Scientist: What surface does this minibinder cover on its target, a Streptomycetaceae protein containing a D-isomer specific 2-hydroxyacid dehydrogenase catalytic domain?

The target sequence: MEILAYGVQADERPLLAAAFEGRHALRALDVFLNHDTAPLAVGHPVVSSSVNDVLDAETLGVLATGGTKLIAQRSTGFNNIDLDAAAELGLTVARVSYYSPYAVA

The starting binder: SEIEDAGADLLIALIQQIIYRPNKELANEEEEEEEEEEGELVIFTFTIEMVSANGTHTLPITVTAPRGDLELVELSEETRDAIRDLFRRAMQ

Structure prediction before any mutation:
Amino acid sequence: MEILAYGVQADERPLLAAAFEGRHALRALDVFLNHDTAPLAVGHPVVSSSVNDVLDAETLGVLATGGTKLIAQRSTGFNNIDLDAAAELGLTVARVSYYSPYAVA
Amino acid sequence: SEIEDAGADLLIALIQQIIYRPNKELANEEEEEEEEEEGELVIFTFTIEMVSANGTHTLPITVTAPRGDLELVELSEETRDAIRDLFRRAMQ
Repeated sequence: MEILAYGVQADERPLLAAAFEGRHALRALDVFLNHDTAPLAVGHPVVSSSVNDVLDAETLGVLATGGTKLIAQRSTGFNNIDLDAAAELGLTVARVSYYSPYAVA
Repeated sequence: SEIEDAGADLLIALIQQIIYRPNKELANEEEEEEEEEEGELVIFTFTIEMVSANGTHTLPITVTAPRGDLELVELSEETRDAIRDLFRRAMQ
């Protein structure tokens, strides 16, 4: 299937493309996700977002109507996502949090 | 399902990118790289969190590798399967 990724920066794009080569199709957009750009996600069950995207209830509603089921955020924070609205709309939101690496002898 | 598999592969790709990217960024600063040896083990701790109508589901992941091998790191099949299972539980 094709994954739609919003807010993909120029330095991030080659790394994301390489990670999916041979496994999934990736459509990377440099525009940010908001209620005006959410219609671009029609027909994409998996959408990837980041910290600068606006996933308020209105935007999430457009995504859900367009067939989005999963939102995978590429940042450690959830502050840009209305998690209660997402759950009510039947959307699943996933993120990865991490700390700086530790050196262990 | 296909959605769960795509979601898991996306998070796996992101984790591998994070491991590789911090090493490259630190190398650009050079001072930190000069203080650390390539054979020194590095530990990355990740938590995958999924929120849905089924509640909140989390999975802690630890990756350990020699500093000189960070760009060669791939998540084990056991870890990949755990991530896929997390998606199945969250998305039922």

Colleague: It covers a largely hydrophobic face and an exposed strand edge. The binder's first helix lies across target F20, A72 and V96, its first strand pairs with the target stretch from V93 to V104, and its second helix rests near target L70. All structures and binding effects here are computed, not observed. Each variant is compared with the reference, the best design so far.

Scientist: What do M50H and V51S do in the binder's first strand?

Colleague: The variant comes out far behind in the prediction. Position 50 shifts from target A94 to T92, while S51 keeps the backbone hydrogen bond to target V93. Two polar side chains may suit this hydrophobic region poorly, and serine favors strands less than valine, but their effects can't be separated.

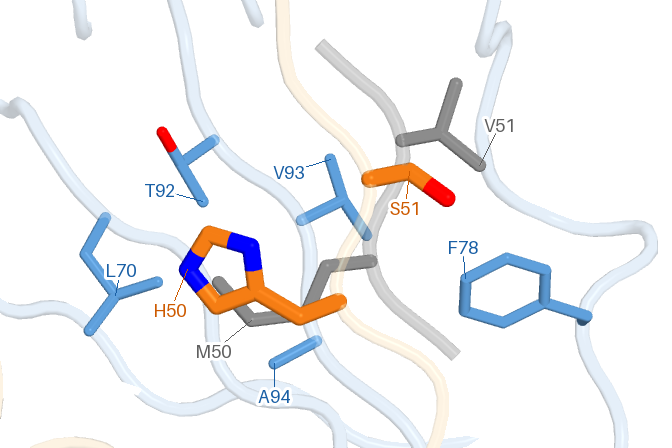
M50H and V51S near target T92, V93 and A94, with old side chains gray, new ones orange and target residues blue. In every panel, a dashed line is a polar contact in that particular model; the description keeps to bonds found in a majority of the models.

Scientist: What about E25R in the first helix, with T45S in the strand?

Colleague: Predicted affinity is about the same. Neither residue at 25 steadily touches the target, which may be why reversing the charge matters little. Position 45 trades packing against target Y99 for a backbone hydrogen bond to it.

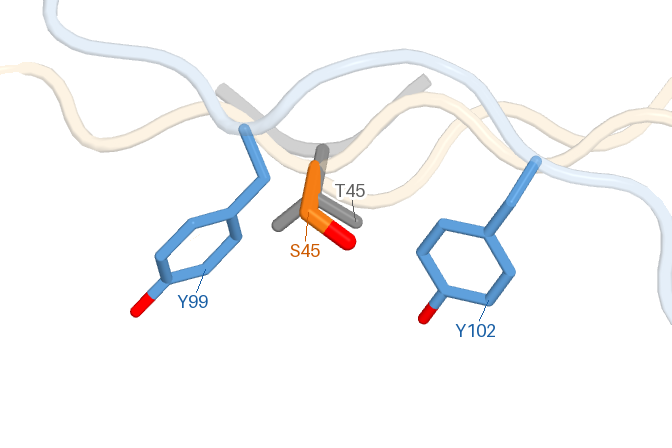
T45S beside target Y99 and Y102.

Scientist: And T45S with L14I in the first helix?

Colleague: This comes out level in the prediction. Isoleucine contacts target R74 and V96 as leucine does, a similar hydrophobic bulk in the same place. S45 both touches target Y99 and bonds to its backbone.

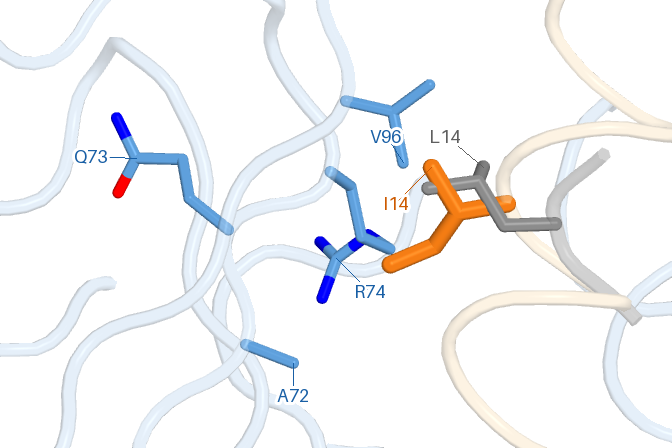
L14I near target R74 and V96.

Scientist: Suppose T45S accompanies K24R, also in that helix.

Colleague: Predicted affinity hardly moves. Position 24 stays positive and without a lasting target contact. S45 again packs against and bonds to target Y99, so threonine's extra methyl seems dispensable.

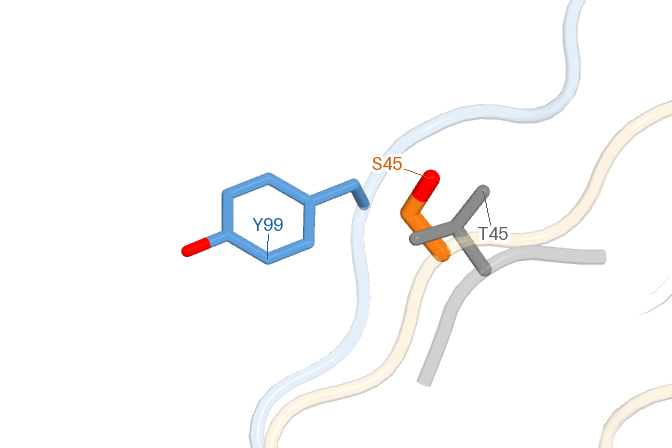
T45S next to target Y99.

Scientist: How does L14I fare with M50I?

Colleague: They tie with the reference in the prediction. I14 retains target R74 and V96, while I50 only brushes the A94 that methionine rests on. Close packing there may matter less than remaining hydrophobic.

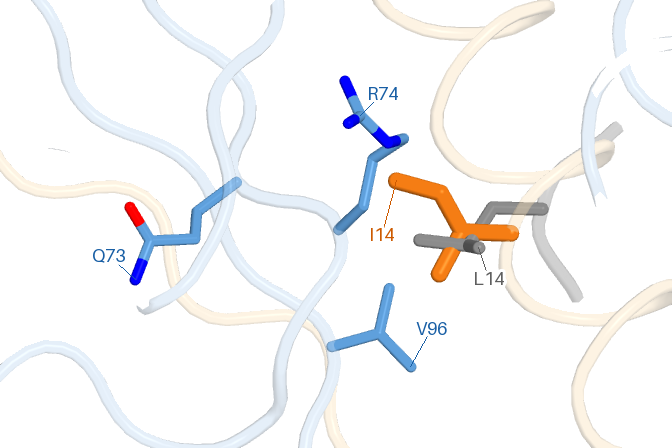
L14I with target Q73, R74 and V96.

Scientist: What happens with L11I in the first helix, plus T45S?

Colleague: Predicted affinity is essentially unchanged. I11 adds target A94 to leucine's contact with V96, both suitable nonpolar partners, while S45 now merely grazes target Y99.

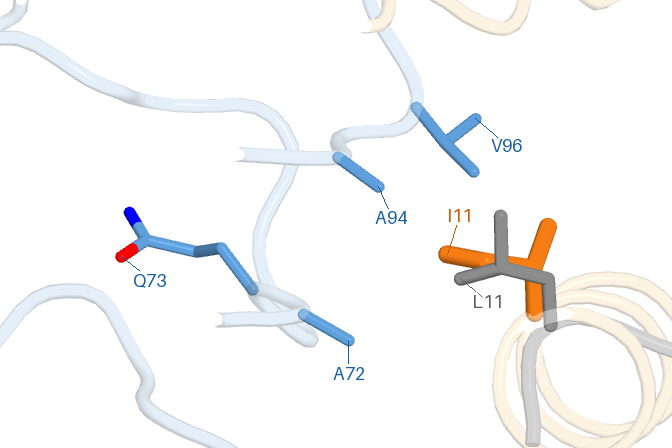
L11I near target A72, A94 and V96.

Scientist: And E40R, in the loop before the strand, with I43M within it?

Colleague: The prediction puts them even with the reference. R40 gives up glutamate's contact with target A103, and M43 loses isoleucine's backbone bond to target Y102 and packing on V104. That suggests this end of the pairing contributes little.

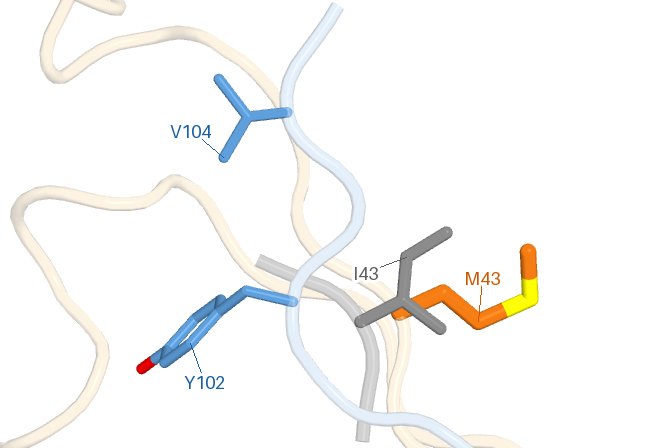
I43M beside target Y102 and V104.

Scientist: What about L41V in the strand and F87L in the second helix?

Colleague: There is no clear change in predicted affinity. V41 loses the backbone bond to target V104. The smaller L87 keeps target L70 but no longer reaches A94, so an aromatic ring doesn't appear essential.

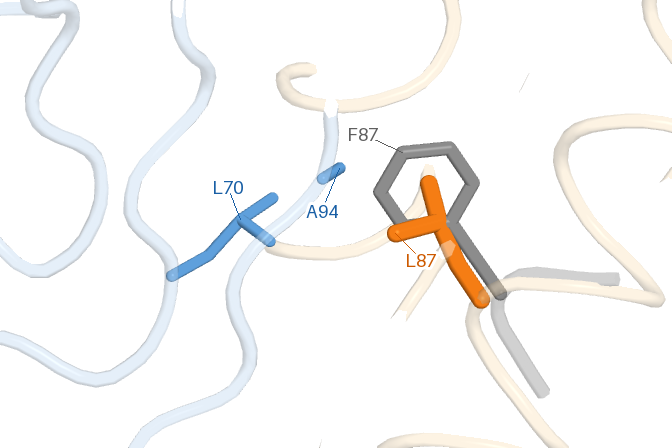
F87L near target L70 and A94.

Scientist: What do D9L and P22A do in the first helix?

Colleague: This variant comes out ahead in the prediction and becomes the reference. D9 hydrogen-bonds to target H24, whereas L9 lies against target F20, a natural partner for a hydrophobic side chain. Binder D5 takes over the H24 bond and forms a salt bridge with target R23. P22 has no steady contact and A22 just skims target Y98, but removing a proline may stabilize the helix. Either substitution could be responsible.

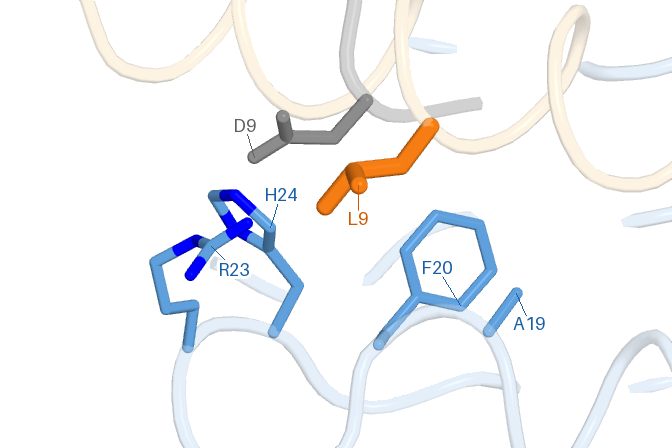
D9L among target A19, F20, R23 and H24.

Scientist: On that background, what about E25Y with F44R in the strand?

Colleague: Predicted affinity holds steady. Position 25 still makes no lasting contact. F44 rests on target P101, while R44 packs against and hydrogen-bonds to target Y98, perhaps an even exchange.

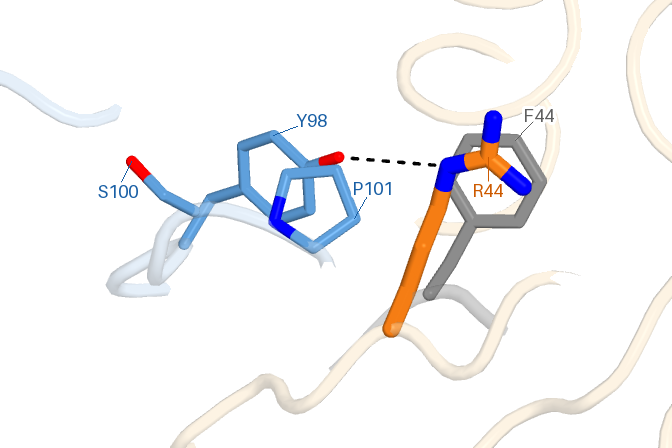
F44R near target Y98, S100 and P101.

Scientist: And A6S in the first helix, with L72A in a loop?

Colleague: The variant is neither ahead nor behind in the prediction. Serine, small like alanine, keeps the contacts with target I3 and H24. Shortening binder L72 removes its contact with target L15 at no evident net cost.

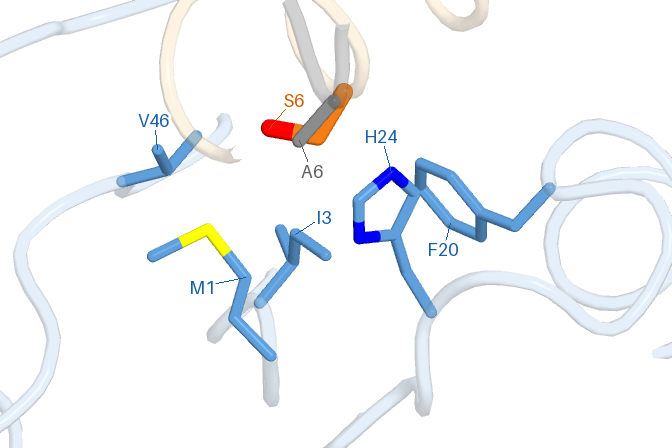
A6S near target M1, I3 and H24.

Scientist: How about E2M at the start of that helix, and S52D just past the strand?

Colleague: Predicted affinity stays much the same. M2 touches target M1 and H24 as glutamate does, and D52 touches target T92 as serine does. These contacts seem indifferent to the changes in charge.

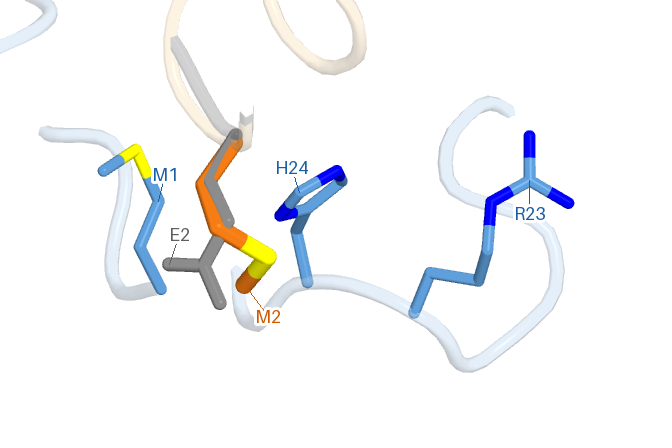
E2M beside target M1, R23 and H24.

Scientist: What does L14I give together with I43V?

Colleague: Predicted affinity is higher, and this becomes the reference, retaining D9L and P22A. I14 keeps target R74 but loses V96. In the preceding reference, I43 bonds to the backbone of target A103 and touches A105, whereas V43 bonds to and packs against target Y102. Binder R21 also gains a salt bridge with target E12. The shorter valine may seat the strand better. L14I's earlier pairings give no predicted gain, which hints at I43V, but no variant isolates it.

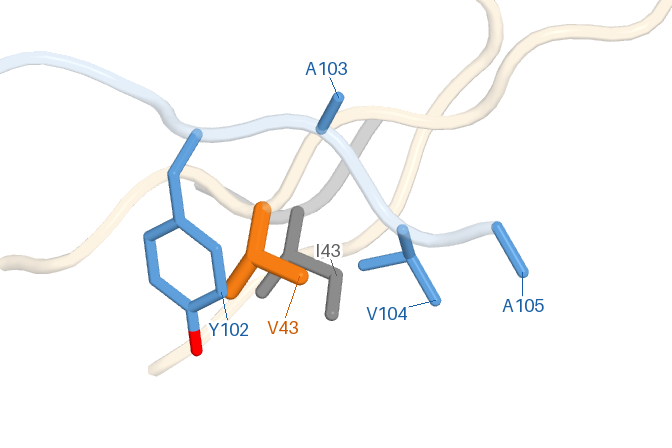
I43V alongside target Y102, A103, V104 and A105.

Scientist: What about L11I with Q17I, both in the first helix?

Colleague: They come out on a par with the reference in the prediction. I11 settles on target A94 and V96, which leucine now only grazes. I17 adds target L15 and L16 to glutamine's contact with E12, while binder Q16 loses target L15. The contacts don't explain why more hydrophobic packing brings no gain.

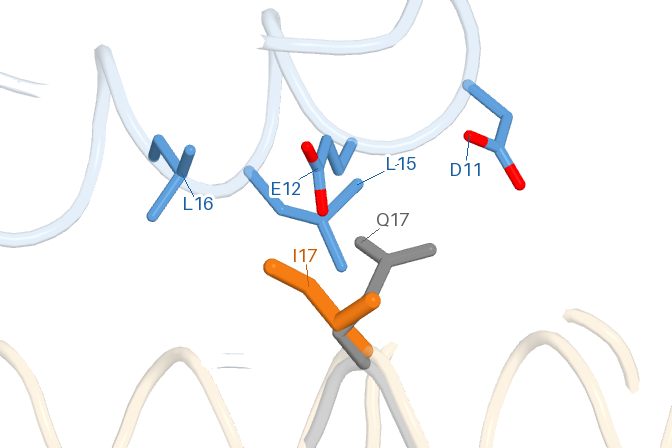
Q17I near target E12, L15 and L16.

Scientist: And A8R in that helix, with M50I?

Colleague: Predicted affinity barely shifts. A8 has no steady contact, while R8 sits near target R23, a potentially repulsive pairing of positive charges. I50 preserves methionine's hydrophobic contact with target A94.

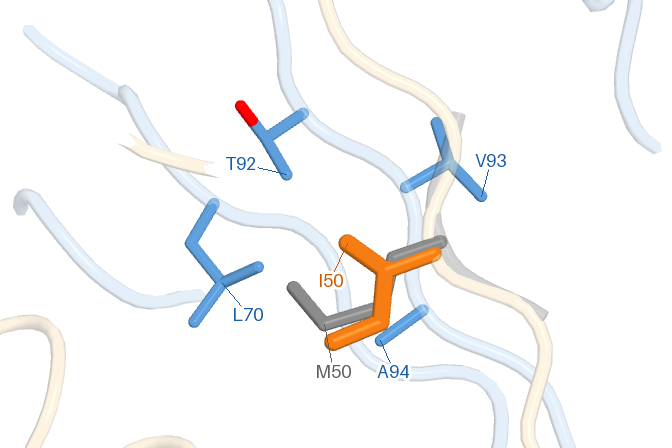
M50I near target L70, T92 and A94.

Scientist: What happens with E34G in the acidic loop, plus T45S?

Colleague: The prediction is another draw. Position 34 has no stable target contact either way. Serine keeps threonine's packing and backbone bond with target Y99, as befits a bond that needs no particular side chain.

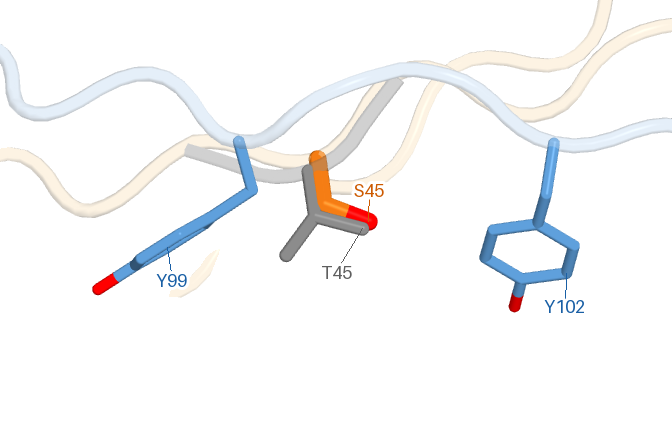
T45S with target Y99 and Y102.

Scientist: And L11I with I48V in the strand?

Colleague: Predicted affinity remains comparable. I11 again turns a glancing contact into packing on target A94 and V96. Both residues at 48 only skim target R95 and V96, so trimming a carbon probably changes little.

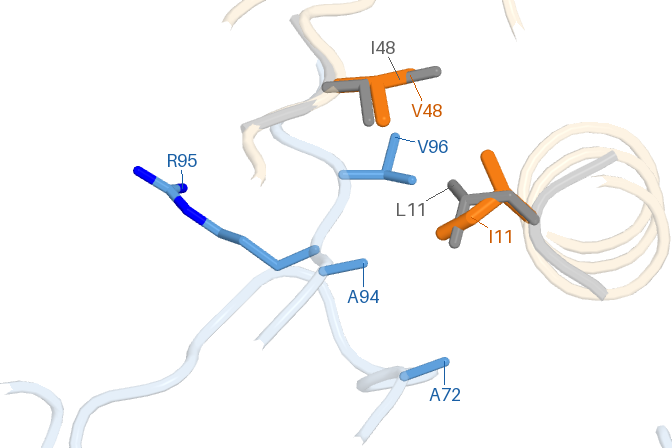
L11I and I48V near target A72, A94, R95 and V96.

Scientist: Which design is best overall?

Colleague: The one carrying D9L, L14I, P22A and I43V comes out ahead of the start in the prediction, with a confidently modelled interface.

Its sequence: SEIEDAGALLLIAIIQQIIYRANKELANEEEEEEEEEEGELVVFTFTIEMVSANGTHTLPITVTAPRGDLELVELSEETRDAIRDLFRRAMQ

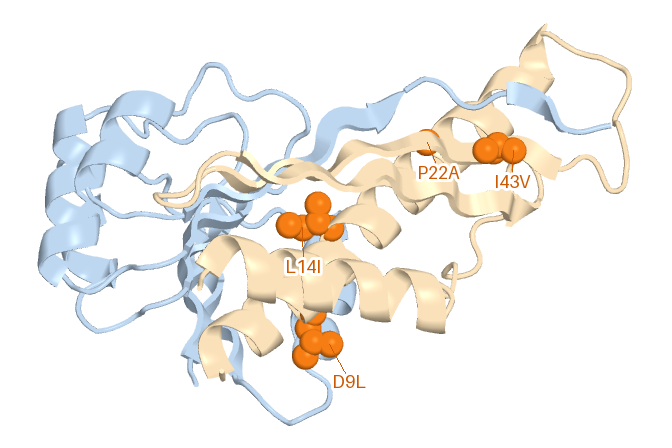
The final complex, with the target pale blue, the binder pale orange and side chains that differ from the start as orange spheres.

Scientist: So what does this target want from a binder?

Colleague: The predictions favor a hydrophobic helix face beside a paired strand. On the helix, binder L9 and L10 cover target F20, I14 meets target R74, and I15 and I18 cover target V96. At the margins, salt bridges join binder D5 to target R23, and binder R21 to target D11 and E12.

Along the strand, binder V43, T45, T47, E49 and V51 bond to the backbone of target Y102, Y99, S97, R95 and V93, with E49 also forming a salt bridge to R95. The favored design has valine at 43, while serine or threonine serves at 45. Hydrophobic side chains at binder 46, 50, 87 and 91 cover the patch formed by target L70, A94, V96 and Y98.

The predictions argue against making 50 and 51 polar together. They also give little reason to alter binder positions without target contacts, such as 24, 25 and 34, or to assume that extra packing means tighter binding.